# A nanobody against a Flavobacteriaceae lipocalin

The surface this nanobody covered was built mostly from β-strands, with aromatic and aliphatic side chains lying among many aspartates and glutamates. It belonged to a lipocalin family protein from Flavobacteriaceae, possibly just one domain of it.

Target sequence: MKKFIILFSALALTFVSCSSDDDGGSNDPFVGNWRYFTSYEDGVEDPLDDCESQDTFVISSNGTFVSTLHDEFGGDCQVDVTVNGTWENLGNNTYSTTSDGDTYVQQVEFEDNKMYLDEIDGGVVYRDVFIRQ

Starting nanobody: QVQLVESGGGSVQPGESLRLSCQASGRISSFGSVAWYRQAPGKQRELVARITRGGSTSYGDSAWGRFTISRDNTRNTVYLQMTSLNVEDTAVYYCNGQRNPRRNFLFPLQYWGRGTQVTVSS

The two are predicted to dock like this:
Amino acid sequence: MKKFIILFSALALTFVSCSSDDDGGSNDPFVGNWRYFTSYEDGVEDPLDDCESQDTFVISSNGTFVSTLHDEFGGDCQVDVTVNGTWENLGNNTYSTTSDGDTYVQQVEFEDNKMYLDEIDGGVVYRDVFIRQ
Amino acid sequence: QVQLVESGGGSVQPGESLRLSCQASGRISSFGSVAWYRQAPGKQRELVARITRGGSTSYGDSAWGRFTISRDNTRNTVYLQMTSLNVEDTAVYYCNGQRNPRRNFLFPLQYWGRGTQVTVSS
């Protein structure tokens, strides 16, 4: 099986959507209300300030997510933008998100009440940490 | 929504220098990275330089050795210092900001300015 086909396409793929073992929704560890907790660049913490730490991510069992991001305008922390998108559990701690027509794939590590997103770009290792609310 | 505004473009002769500036209506330090891209007529947009919030920099092939990106959080500005300009550097230069250096699983993807024209002609 496997081999098959991973190269699928498709669609095939699609069926599975995984649906059958999607955990029925709220059981997926990705589902929850998350807040941006801290970040790292090459292992060195780049802590958030009081405005950045207000960013929240609501990940719903129906396959949708909402990110509410903040910035300071005139010295006051305010919502900058709200992003709406969809997500899918691809298995093996790998998830996809889609927003504005673009899809991203990421491994997500979960530990206690946190989740960790790591990426290497240009030789630099980035880590974002989110904490469950 | 945060907006990025470029300035400092203009017309210069080959061999001269220009410094471009990019300012954010929010805070430039809110971006995990800020980059300059450029696009000449009929060509694809290409990376010129990038600086991360932690200070790491990277450069596209066309800029290596001639251009320097820097950030000044107290002035809320990212600069592109361009030296030894030649006619192939003629393009619209765009400021790009990403909240997260990755291309953005949970964050908005990218913020783009409207661009500033740089023209190098003798």

All the structures and outcomes we will see were computed, and none came from an experiment. Numbering runs sequentially along each chain, without an antibody scheme.

At the start, the nanobody's CDR3 loop lay across the target's nonpolar side chains, while arginines from all three CDRs paired with its acids. Each mutant was built on the best design so far, the parent sequence, and compared with it. Changes always came in threes, so my explanations are inferences.

## N100→D/N104→D/Y111→W

We begin in CDR3, where N100 had no stable partner, N104 grazed target Y104, and Y111 hydrogen-bonded to target D80.

Predicted affinity decreased sharply. D104 leaned on target Y104 and D100 found nothing, while W111 lost the hydrogen bond and binder R53 and R99 each lost a salt bridge. Those losses, and perhaps added negative charge near an acidic surface, could explain the drop.

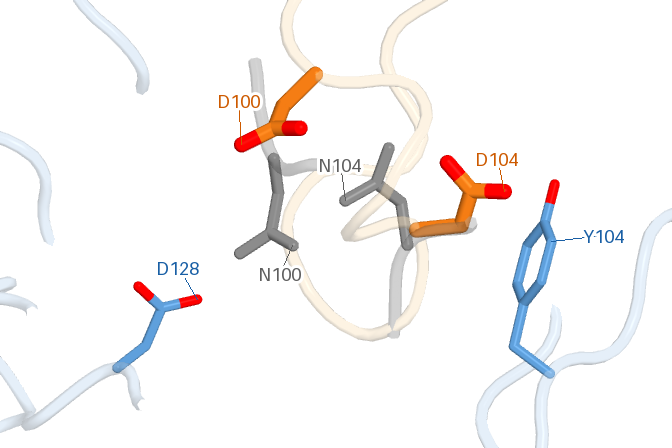
N104→D and N100→D near target Y104 and D128, with old side chains gray, new ones orange and target residues blue. The close-ups each come from a single predicted structure, whose polar contacts are dashed; the text counts only contacts that most of the models share.

## R99→K/R102→G/R103→E

Of these CDR3 arginines, R99 bound target D80 and the H70 backbone, R102 paired with target D128, and R103 only brushed target E119.

The changes were predicted to be tolerated, with no real gain, so the parent sequence stayed. K99 kept both partners and added target D71. G102 lost the salt bridge, and E103 bonded through its backbone to target E119 despite their like charges. Gains and losses may have cancelled.

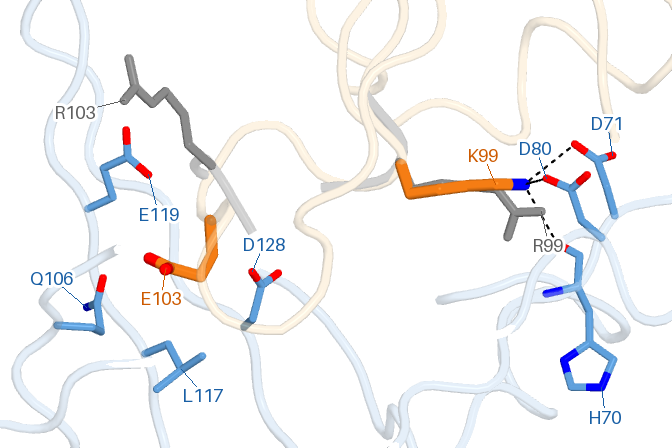
R103→E and R99→K with target H70, D71, D80 and E119, the old binder overlaid on the new pose.

## F105→N/F107→K/P108→W

Here the changes fell on a nonpolar stretch. F105 sat among target F30, Y95, L117 and their neighbors, F107 against target Y36, F57, L69 and F130, and P108 against target L69, V81 and V83.

Computed binding went down. The pose moved, and the new residues reached only target Y104. A charged lysine was probably a poor substitute for a ring in such greasy surroundings.

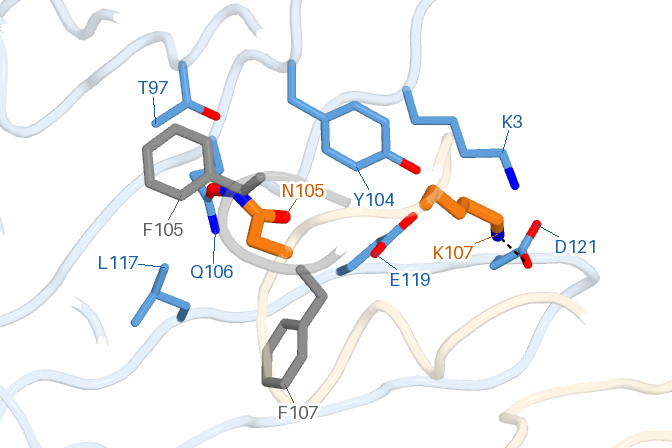
F105→N and F107→K near target T97, Y104, Q106 and L117.

## N104→T/F105→T/P108→E

N104 had only its light touch on target Y104, whereas F105 and P108 held the nonpolar patches we just saw.

This combination was expected to enhance affinity, and it became the parent sequence. T104 brushed target L69 and D128, T105 met target L117 and D128, and E108 had no lasting partner. Those modest contacts hardly explain the gain. The loop apparently resettled, since binder R103 now reached target E52 and D128.

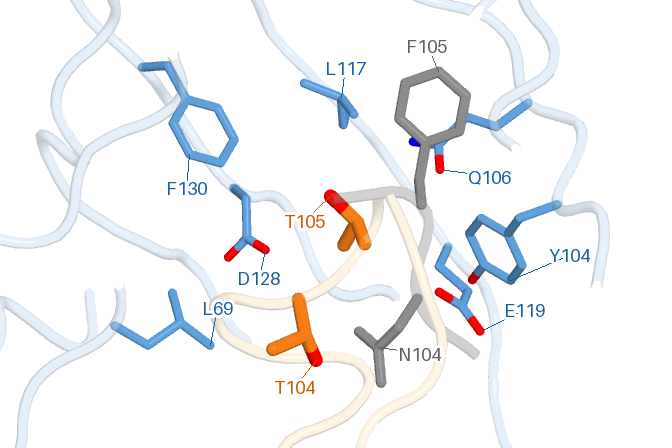
F105→T and N104→T near target L69, L117 and D128.

## P101→A/T105→H/F107→V

In the new parent sequence, P101 rested on target E119 and Y126, T105 on target L117 and D128, and F107 among target F57, F65, S67, L69 and V83.

The mutant scored below its parent. A101 moved to target Y36, H105 met target Y104 and Q106, and V107 no longer reached target S67 or L69. Valine may have underfilled the site, and binder R103 also lost target Y36.

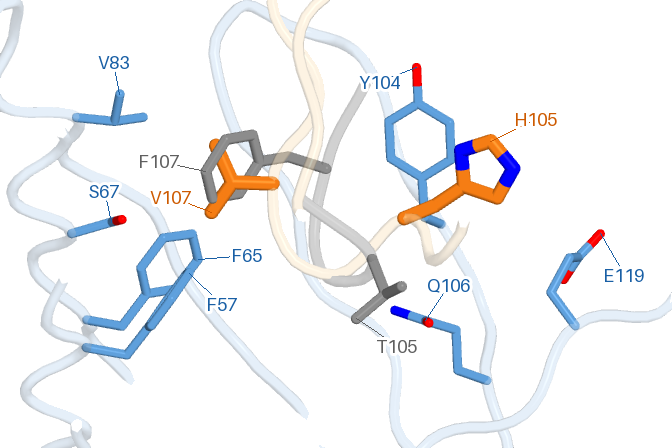
F107→V and T105→H near target F57, F65, V83 and Y104.

## P101→N/R102→Y/T105→L

P101 and T105 started from the same contacts. R102 by now hydrogen-bonded to target S39 and paired with target D46 and E52.

The changes were expected to reduce affinity. L105 found nonpolar company in target F57, L117 and F130, but N101 had no steady partner and Y102 merely leaned on target D128. Losing the salt bridges of R102, and several bonds from neighboring R103, probably outweighed the new packing.

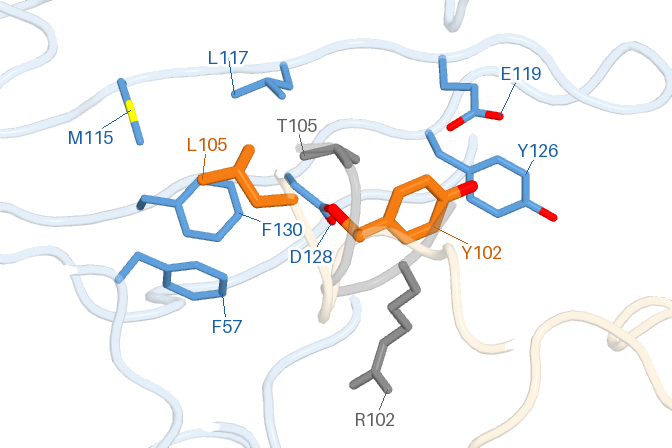
R102→Y and T105→L near target F57, L117, D128 and F130.

## R103→H/F107→S/Y111→F

R103 paired with target E52 and D55 and hydrogen-bonded to target Y36, H70 and D128. F107 occupied its nonpolar patch, and Y111 bonded to target D80.

Computed binding fell steeply, and the nanobody shifted. H103 touched only target Y126, S107 only target L69, and F111, lacking the hydroxyl, had no stable contact. Charge pairing, burial and a hydrogen bond had gone together, and any of them could have mattered.

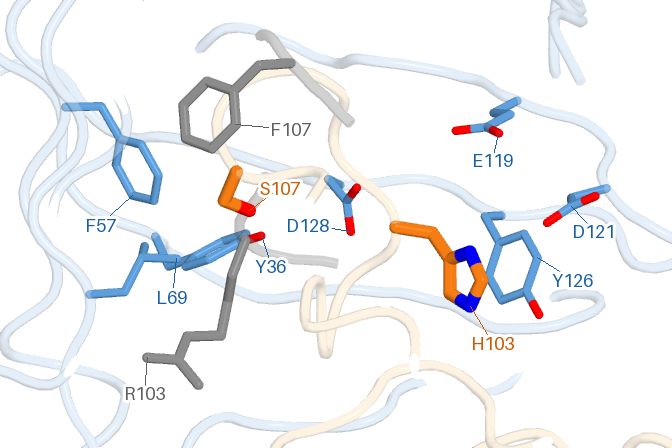
R103→H and F107→S near target F57, L69 and Y126, the old binder overlaid on the new pose.

## R27→Y/R103→H/F107→Y

In CDR1, R27 paired with target D49, D71 and E72. R103 held its network around target E52 and D55, and F107 its nonpolar patch.

This was predicted to be highly damaging. Y27 kept only target E72, H103 lay against target Y126 and D128, and Y107 lost target F57 and F65. Neither tyrosine nor a mostly neutral histidine could replace an arginine's salt bridges, a likely source of the loss.

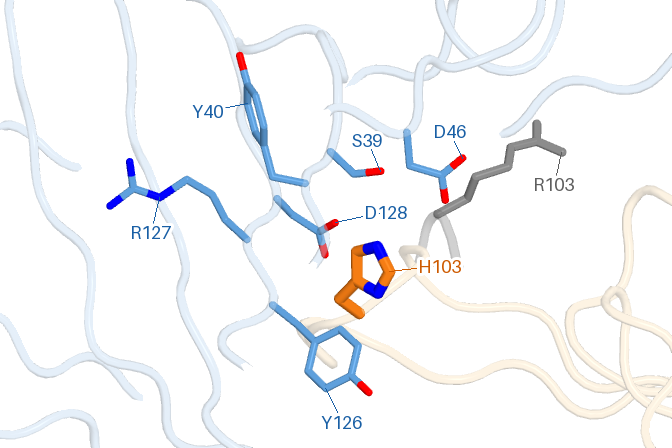
R103→H near target D46, Y126 and D128, the old binder overlaid on the new pose.

## R27→H/G54→W/R102→L

R27 and R102 each engaged a cluster of target acids, while G54 in CDR2 just skimmed target E41.

The mutant scored far below the parent sequence. It could not be placed reliably on the target, so we have no new contacts to read. Removing two positive charges was a plausible cause, as was putting tryptophan's bulk in place of glycine.

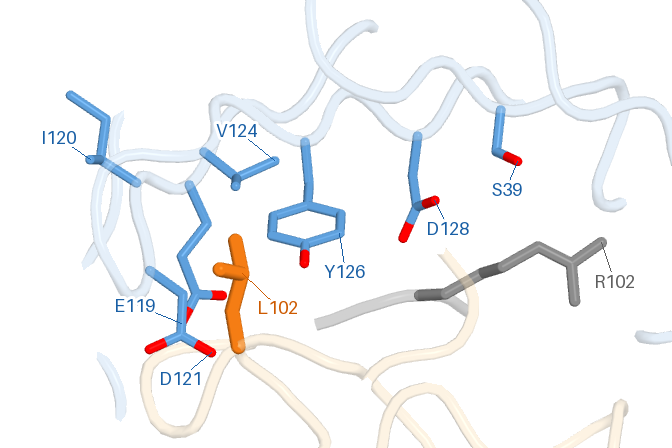
R102→L near target S39, Y126 and D128, the mutant overlaid on the earlier design's pose.

## S30→R/P101→L/R103→K

S30 in CDR1 offered a hydrogen bond to target D71. P101 lay on target E119 and Y126, and R103 paired with target E52 and D55.

Predicted affinity increased, and this became the parent sequence. R30 formed salt bridges with target D49, E52 and D71, and L101 nestled against target Y36, D128 and F130. K103 switched to target E41 and D46, stretching along target Y126 to D128. Long cations among acids and a leucine beside aromatics all made chemical sense, though none can be credited alone.

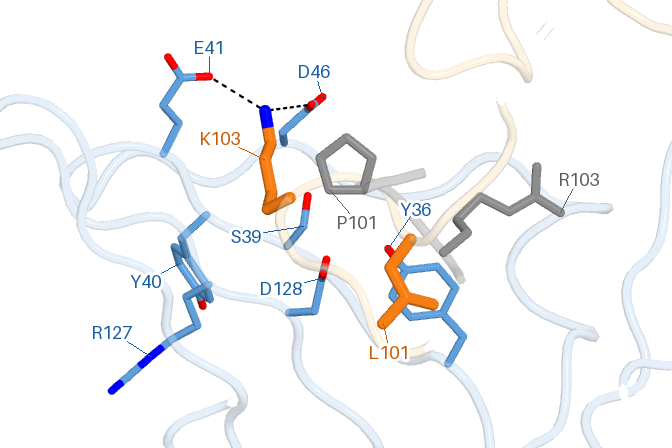
R103→K and P101→L near target Y36, E41, D46 and D128, the old binder overlaid on the new pose.

## G26→A/T105→I/F107→N

G26 lightly touched target D71 to F73. T105 now made backbone hydrogen bonds to target Q106 and E119, and F107 covered target L69 and V83.

Computed binding dropped a long way, and the pose changed. A26 grazed target D71, I105 turned to target F30 without those bonds, and N107 kept only target V83. The loop probably lost both backbone anchoring and nonpolar cover.

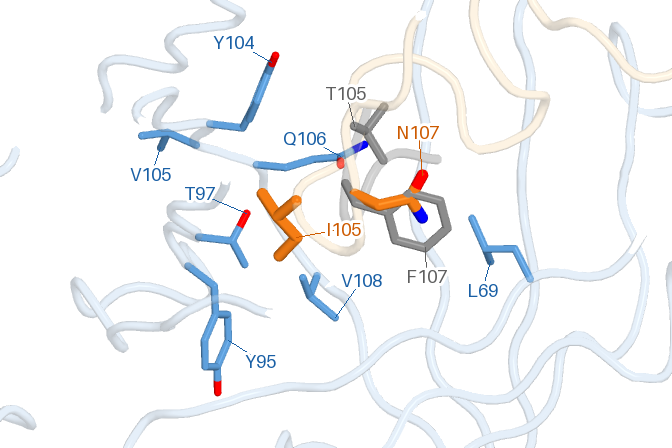
T105→I and F107→N near target L69, Y104 and Q106, the old binder overlaid on the new pose.

## R99→Y/L101→I/R102→G

R99 paired with target D55 and D80, L101 sat against target Y36 and F130, and R102 paired with target D46 and E52.

These changes were expected to reduce affinity greatly. Y99 retained only target L69, I101 slid toward target D55 and L69, and G102 made little contact. Glycine had been tolerated here earlier, but with lysine preserving the charge at 99. This time both charges went.

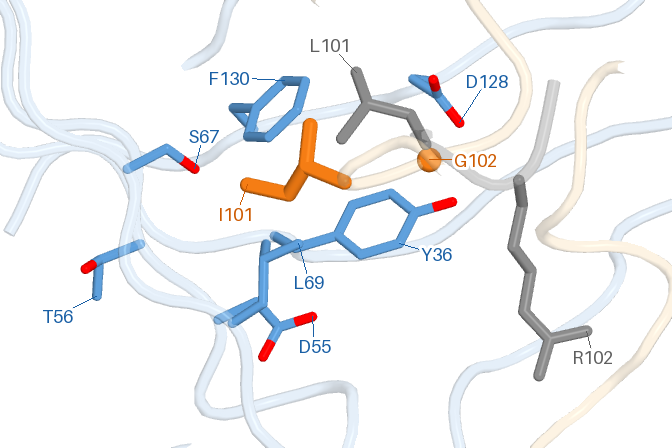
L101→I and R102→G near target Y36, D55, L69 and F130.

## L101→V/E108→L/L109→S

L101 lay against target Y36, D128 and F130, E108 hardly reached target Y104, and L109 rested on target V83.

Predicted affinity decreased markedly. V101 kept the same partners and L108 settled on target Y104, but S109 made only glancing contact. The pose shifted, and binder R30 lost target D49. A small polar serine may have left the loop less well supported.

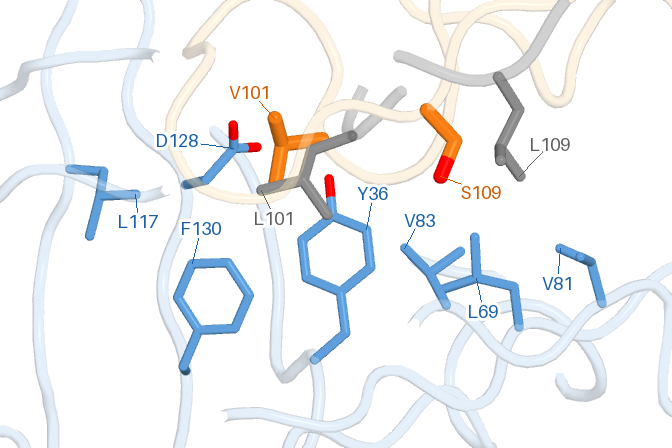
L101→V and L109→S near target Y36, L69, V83 and F130.

## N100→V/L106→T/E108→Y

N100 and E108 made little or no contact. L106 lay against target F57 and L117, its backbone bonded to target T97.

The result scored well below the parent sequence. V100 remained unpartnered, and Y108 gained hydrogen bonds to target S99 and D102, but T106 kept only target L117. Leucine's longer nonpolar reach may have been worth more than the new polar bonds.

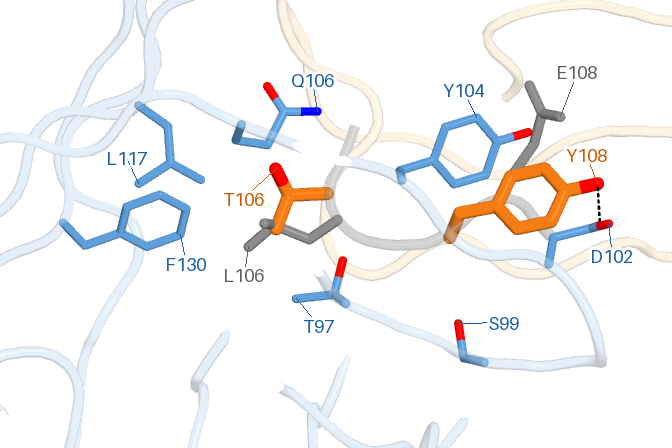
L106→T and E108→Y near target T97, S99, D102 and L117.

## K103→E/T104→Q/T105→K

K103 paired with target E41 and D46, T104 hydrogen-bonded to target D128, and T105's backbone bonded to target Q106 and E119.

The set was predicted to be severely damaging. Q104 bonded to target Q106 and L117, and K105 paired with target E119, but E103 lost the salt bridges and sat near target D121, a like charge. Glutamate had been tolerated when position 103 made little contact, so the reversal probably cost more once that position was engaged.

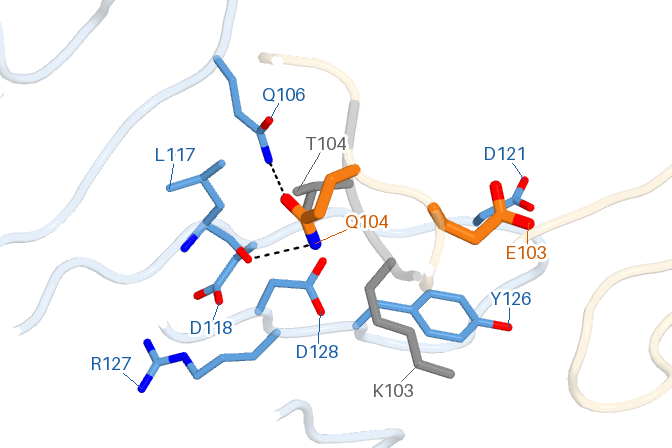
T104→Q and K103→E near target Q106, L117, D121 and D128.

## R99→Y/R102→H/L109→K

R99 held target D55 and D80, R102 held target D46 and E52, and L109 touched target V83.

Computed binding went down substantially. Y99 lay on target L69 and D80, H102 moved to target E119 and Y126, and K109 paired with target D100. The pose shifted, and binder R30 lost its original acid partners. One new ion pair apparently could not replace that network.

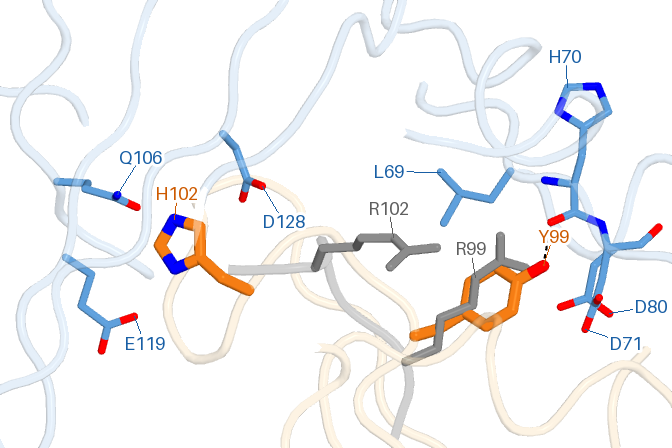
R102→H and R99→Y near target L69, D80 and E119.

## G26→I/R99→A/L101→V

G26 skirted target D71 to F73, R99 bridged target D55 and D80, and L101 met target Y36 and F130.

Predicted affinity decreased drastically, and no dependable binding arrangement emerged. Without contacts to inspect, I can only suggest the lost charge at 99, crowding at 26 or the shorter side chain at 101.

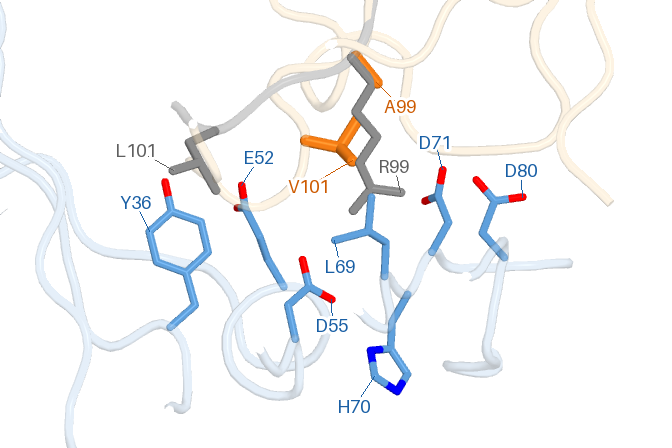
L101→V and R99→A near target Y36, D55 and D80, the mutant overlaid on the earlier design's pose.

## What this target wants

The best design carried N104→T/F105→T/P108→E and S30→R/P101→L/R103→K. It scored far above the starting nanobody, with a confidently predicted interface.

Final nanobody: QVQLVESGGGSVQPGESLRLSCQASGRISRFGSVAWYRQAPGKQRELVARITRGGSTSYGDSAWGRFTISRDNTRNTVYLQMTSLNVEDTAVYYCNGQRNLRKTTLFELQYWGRGTQVTVSS

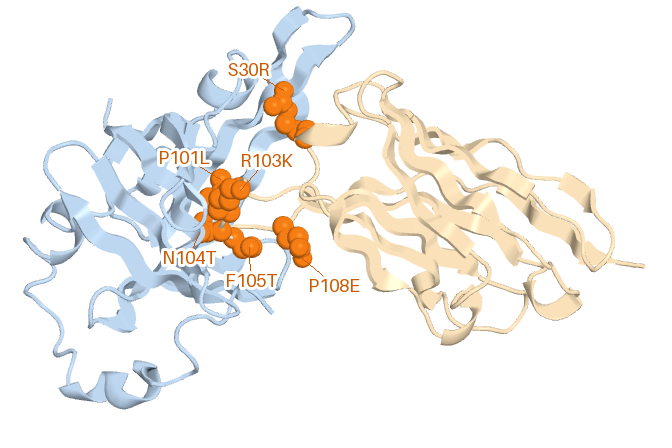
The whole final complex, with the target pale blue, the binder pale orange and side chains that differ from the start as orange spheres.

The predictions favored long, positive side chains facing the target's acids: binder R30 at D49, E52 and D71, R99 at D55 and D80, R102 at D46 and E52, and K103 at E41 and D46. They also favored nonpolar side chains on the exposed strands, with binder L101 at target Y36 and F130, L106 at target F57 and L117, F107 at target L69 and V83, and L109 at target V83.

Between these, small threonines at binder positions 104 and 105 accompanied hydrogen bonds to target Q106, E119 and D128. At the edge, binder V2, R27 and Y111 held the target's D71 to F73 stretch and D80.

The predictions argued against neutralizing or reversing an engaged positive charge, shrinking the nonpolar anchors or making them polar, and removing the hydroxyl at binder position 111. Every mutant that replaced F107 scored lower. These preferences all came from grouped changes, and they remain untested at the bench.